# Designing an antibody against a DjlA N-terminal domain protein

The surface this antibody covers is a set of helices and loops in which nonpolar side chains lie among charged ones, many of them acidic. It belongs to the co-chaperone DjlA N-terminal domain-containing protein of Sedimentibacter.

Target sequence: MHKEEKNNYLQAIMFIVSCDGVISGEEITALKNIAGHMGITMDKVNMLTEEVAEGKALKNILSRIKNRQTKLQLIYDLVSICHADGEYSEIERKSMERVTKLLKVEAEKLVEIEGIVNEHIEFNKKTKQVLEVSNEA

Starting antibody Fv: VH: QVQLVQSGAEVKKPGASVKVSCKASGYTFTGYNIHWVRQAPGQGLEWVGWINHALDLDFYAQKFRGRVTMTRDTSISTAYMELSRLRSDDTAVYYCARELIRFLVVFLDYWGRGTLVTVSS VL: QAVLTQPPSVSGAPGQRVTISCTGSSSNIGYMVYVHWYQQLPGTAPKLLIYGNNKRPSGVPDRFSGSKSGTSASLAITGLQAEDEADYYCQSVDKKRSEQVFGGGTQLTVL

All structures and outcomes here are computed predictions, with no affinity measurements behind them. Antibody residues are marked VH or VL, and numbering is sequential along each chain. Each mutant is built from and compared with the reference, the best design so far.

## CDR-H3 and CDR-H2 against the helices

The VH L104Y mutant ranks lower than the starting design. VH Leu104 rests against target Met14, Ile28 and Leu31, a nonpolar patch suited to leucine. The larger, more polar tyrosine may be hard to accommodate in this design, but the mutant cannot be placed reliably on the target, so the cause is uncertain.

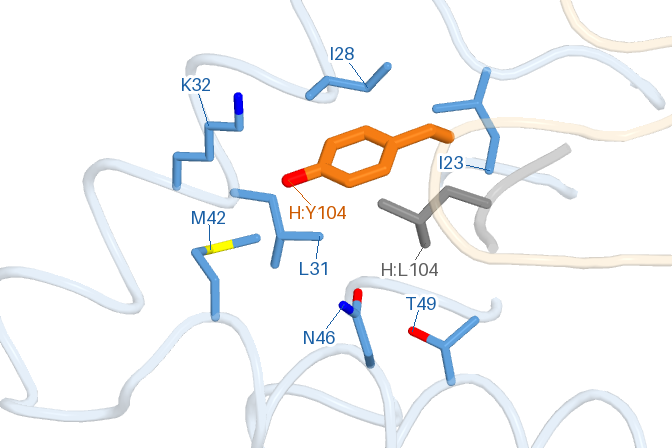
VH L104Y is shown near target Ile28, Leu31 and Asn46, with the old side chain gray, the new one orange and target residues blue. Dashes in these pictures mark polar contacts in a single prediction; the description keeps to bonds found in a majority of the models.

Combining VH L57H with VL Y31N and Q100I underperforms badly in silico. In the reference, VH Leu57 lies along target Lys94, Ser95 and Arg98. VL Tyr31 contacts target Glu26 and hydrogen-bonds to the backbone of target Asp85, while VL Gln100 only grazes the surface. No dependable complex emerges for the mutant, and the loss cannot be assigned to any one substitution.

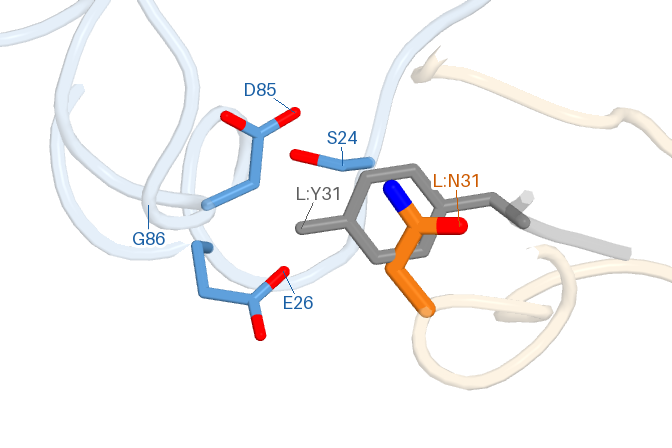
VL Y31N is shown with target Ser24, Glu26 and Asp85.

VH L55D on its own is predicted to weaken binding greatly. VH Leu55 sits against target Ile16, Leu58 and Ser95. The mutant's contacts are uncertain, but a likely explanation is the cost of stripping water from a carboxylate in a largely nonpolar site.

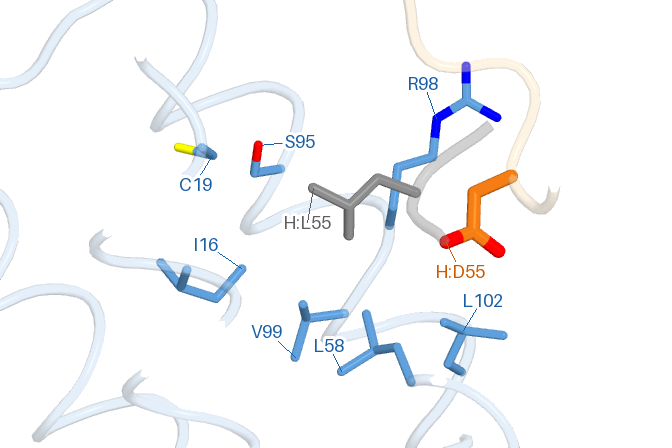
VH L55D is laid onto the earlier design's pose, among target Ile16, Leu58, Ser95 and Arg98.

With VH W50V, L55V and R102V together, the design ranks far lower. VH Trp50 covers target Cys19, Asp20 and Ile91, whereas VH Arg102 hardly reaches target Ala53. Valine shortens all three side chains and plausibly leaves gaps at VH positions 50 and 55, though there is no reliable structure to confirm this. The starting design remains the reference.

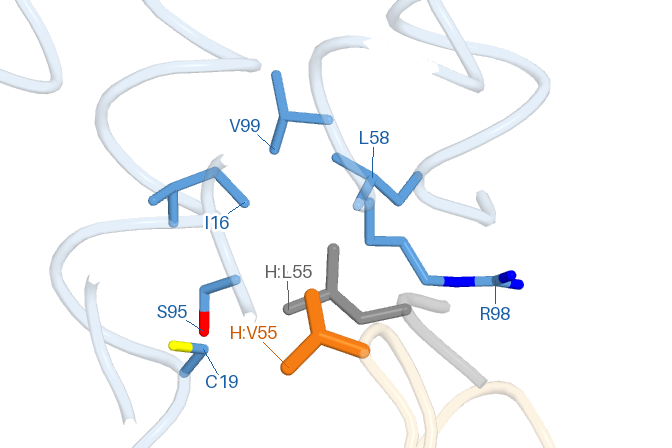
VH L55V is shown beside target Ile16, Leu58 and Ser95.

## The backbone of the target loops

A mutant carrying VH A54Q with VL N54S and Q100R outperforms the reference in silico. VH Gln54 keeps the alanine's contacts with target Phe15 and Leu58, reaches target Ala57, and hydrogen-bonds to the backbone of target Lys56 and Leu58. An amide suits exposed loop backbone because it can both donate and accept hydrogen bonds.

VL Arg100 also gains a hydrogen bond, to the backbone of target Asp20, while VL position 54 makes no lasting contact. Either new polar anchor could contribute, and all three substitutions are carried forward.

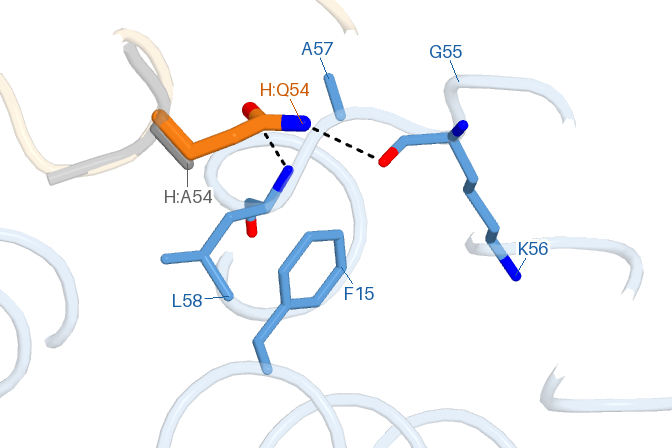
VH A54Q is shown with target Phe15, Lys56, Ala57 and Leu58.

VL Y31E with VL P57A leaves the ranking essentially unchanged. VL Tyr31 lies against target Asp85 and hydrogen-bonds to it, whereas the glutamate finds no stable partner. VL position 57 has none before or after. The tyrosine's contacts therefore seem dispensable in this background, but neither substitution is kept.

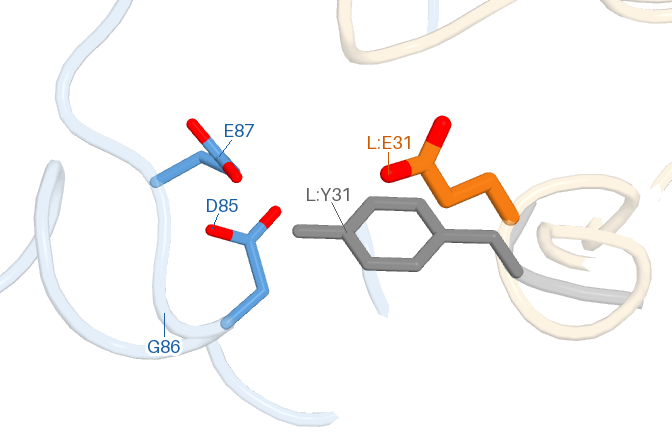
VL Y31E is shown near target Asp85, Gly86 and Glu87.

## The CDR-H3 and CDR-L3 contacts

VH L104Y, now paired with VL N28S, ranks higher. In the current reference, VH Leu104 touches target Met14, Ile23, Leu31 and Thr49. The tyrosine meets target Met14, Ile28 and Thr49 and hydrogen-bonds to target Asn46. VL position 28 makes no persistent contact in either form.

The same tyrosine ranks lower in the starting design, so its effect apparently depends on context, whether the substitutions already adopted or the accompanying serine. Both substitutions enter the reference.

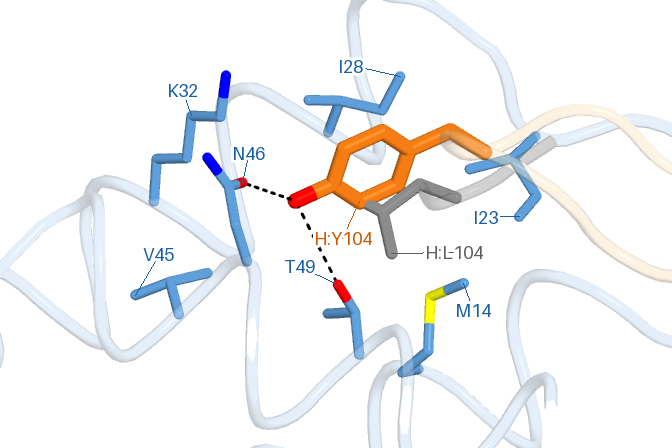
VH L104Y is shown among target Met14, Ile28, Asn46 and Thr49.

Adding VH F103Y and VL S98I is predicted to weaken binding. VH Tyr103 only brushes target Glu50, where the phenylalanine has no regular contact. VL Ile98 trades the serine's contact with target Ile91 for target Asp20 and Ser89. Elsewhere, salt bridges disappear between VH Arg65 and target Glu90 and between VL Lys95 and target Glu27. The added bulk may disturb these charge pairs, and the mutant is set aside.

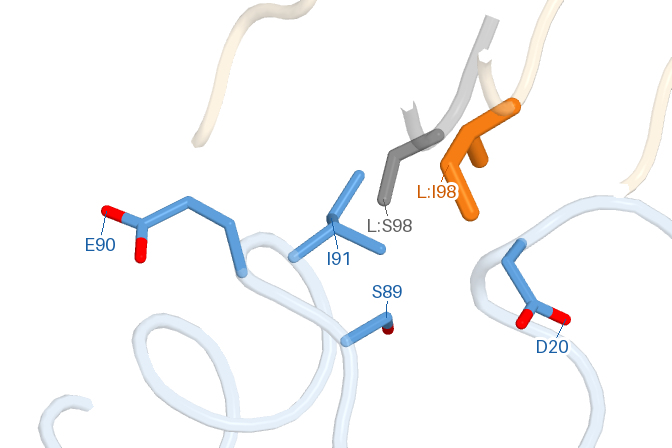
VL S98I is shown with target Asp20, Ser89 and Ile91.

## The helix end at target Glu54

The single substitution VH Y32F ranks higher. The tyrosine contacts target Glu54 and hydrogen-bonds to its backbone, while the phenylalanine lies across target Glu54 and Gly55. Removing the hydroxyl may let the ring settle more comfortably at the end of the helix. The bond from VH Tyr104 to target Asn46 also disappears, suggesting that it is not essential. VH Phe32 is retained.

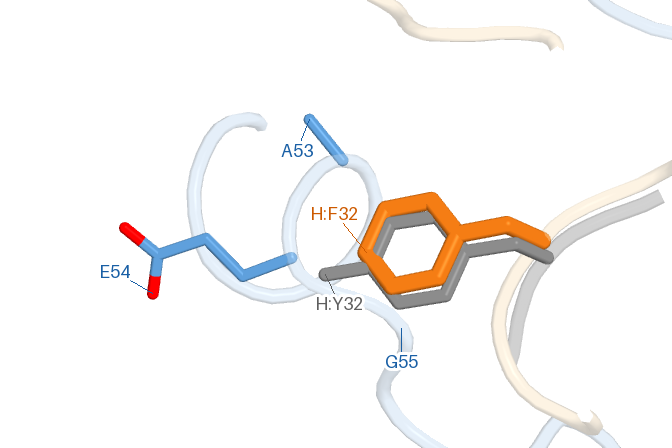
VH Y32F is shown against target Ala53, Glu54 and Gly55.

Together, VH I34M and L100K are predicted to strengthen binding. VH Leu100 scarcely meets target Ala53, but the long, positively charged lysine forms a salt bridge with target Glu54. That pairing is the visible explanation, although VH Met34, which has no consistent target contact, could help indirectly. Both pass into the reference.

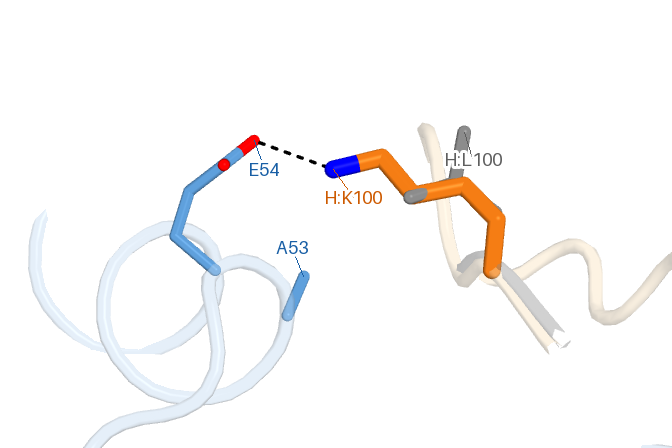
VH L100K is shown beside target Ala53 and Glu54.

## The nonpolar patches and the loop at target Gly21

The triple mutant VH G31D, L55I and Y104L ranks far lower. VH Asp31 makes fuller contact with target Gly55 than the glycine does. VH Ile55 still touches target Ser95 and Arg98 but loses target Phe15 and Leu58, and the backbone hydrogen bond to target Arg98 shifts to VH Asp56. VH Leu104 gives up target Ile28, and VH Gln54 loses its bond to target Lys56. Poorer filling of both nonpolar patches is a reasonable inference, but the three effects cannot be separated.

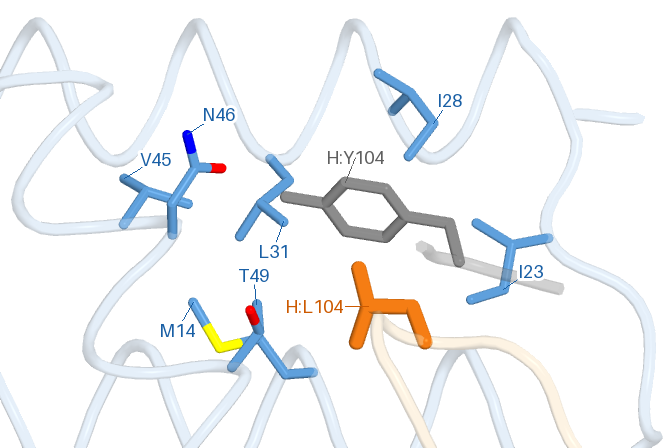
VH Y104L is shown with target Met14, Ile23, Ile28 and Thr49.

When VH Y104L comes with VL S28N and G30V, the mutant underperforms by a wide margin in silico. The leucine keeps target Ile23 and Thr49 but no longer reaches target Met14 or Ile28. Neither VL position engages the target steadily. Both mutants that restore leucine lose the contact with target Ile28, which suggests that tyrosine fits this background better, although neither tests the reversal alone.

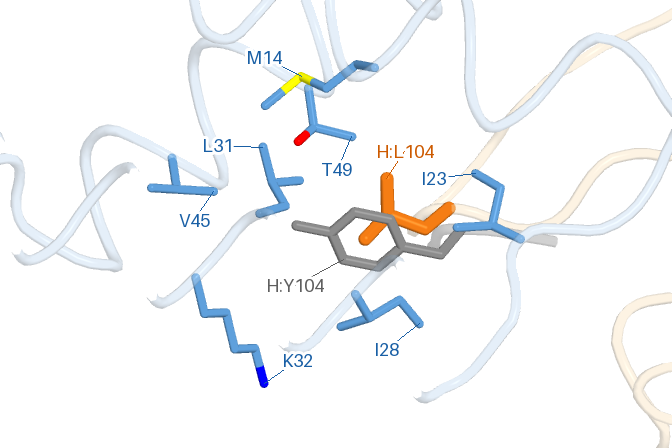
VH Y104L is shown amid target Met14, Ile23, Ile28 and Leu31.

A large drop in rank follows VH L55Y with VL R100N. In the reference, VH Leu55 fits among target Phe15, Leu58, Ser95 and Arg98, while VL Arg100 now only skims target Asp20 and Gly21. The mutant yields no trustworthy binding geometry. Tyrosine may be too large for the leucine's site, but the loss of a positive charge near an acidic loop could also matter.

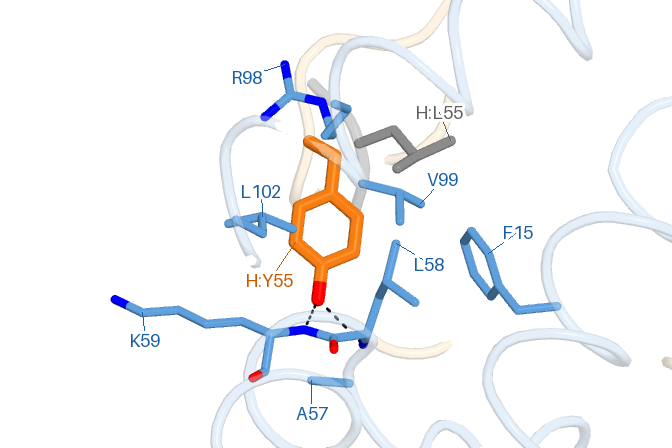
VH L55Y is shown near target Phe15, Leu58 and Arg98.

VH V106N plus VL V33L is predicted to weaken binding sharply. VH Asn106 keeps the valine's contact with target Gly21 and adds a hydrogen bond to the backbone of target Ser18. VL Leu33 keeps target Val22 and reaches target Ser24. However, VH Tyr104 loses target Ile28 and Thr49, and VL Lys95 no longer lies snugly against target Asp85. The local gains seem to come at the expense of neighboring contacts, and the reference stands.

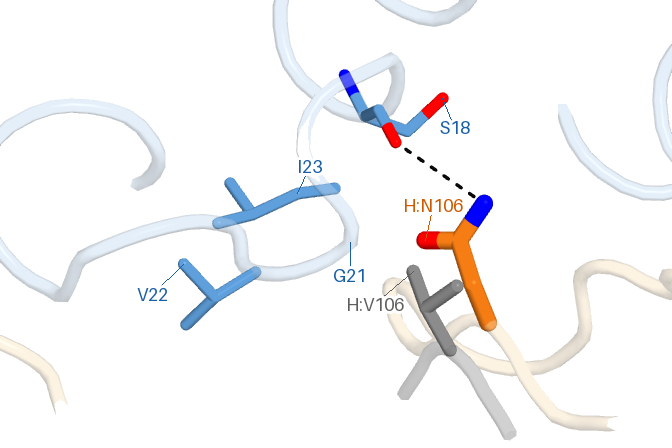
VH V106N is shown with target Ser18, Gly21, Val22 and Ile23.

## The interface as a whole

The best design carries VH Y32F, I34M, A54Q, L100K and L104Y with VL N28S, N54S and Q100R. It ranks far higher than the start, and its interface is modelled with confidence.

Final design: VH: QVQLVQSGAEVKKPGASVKVSCKASGYTFTGFNMHWVRQAPGQGLEWVGWINHQLDLDFYAQKFRGRVTMTRDTSISTAYMELSRLRSDDTAVYYCAREKIRFYVVFLDYWGRGTLVTVSS VL: QAVLTQPPSVSGAPGQRVTISCTGSSSSIGYMVYVHWYQQLPGTAPKLLIYGNSKRPSGVPDRFSGSKSGTSASLAITGLQAEDEADYYCQSVDKKRSERVFGGGTQLTVL

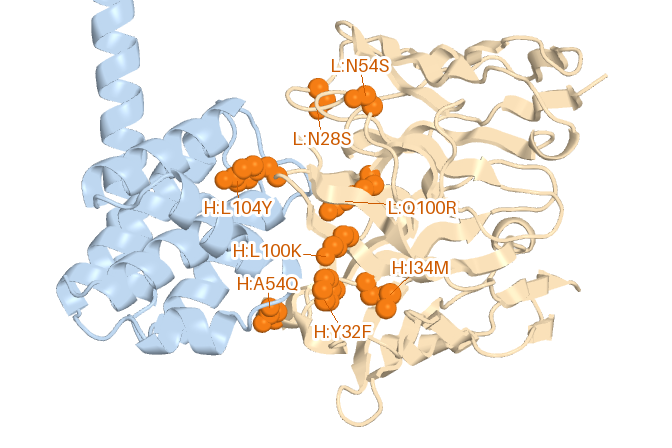
The whole final complex is shown with the target pale blue, the binder pale orange and the side chains that differ from the start as orange spheres.

The predictions favor closely fitted nonpolar contacts. Leucine is preferred at VH 55, against target Phe15 and Leu58, and every mutant that replaces it ranks far lower, although only aspartate is tested alone. VH Trp50, Leu57 and Phe59 gather around target Ile91. Tyrosine at VH 104 covers target Met14, Ile23, Ile28 and Thr49, but is favored only in the company of other substitutions. At VH 32, phenylalanine is preferred to tyrosine, the one gain traced to a single substitution.

Around these contacts, the favored design offers glutamine at VH 54 to the backbone of target Lys56 and Leu58, and positive charges to the acidic residues. VH Lys100 pairs with target Glu54, VH Arg65 with target Glu90, and VL Lys95 with target Asp20, Glu27 and Asp85.

The predictions disfavor negative charge at VH 55, and probably a change of size or branching there. They also disfavor the combinations that replace the small VH Val106, VL Val33 or VL Ser98, in which new local contacts come with the loss of established packing or salt bridges.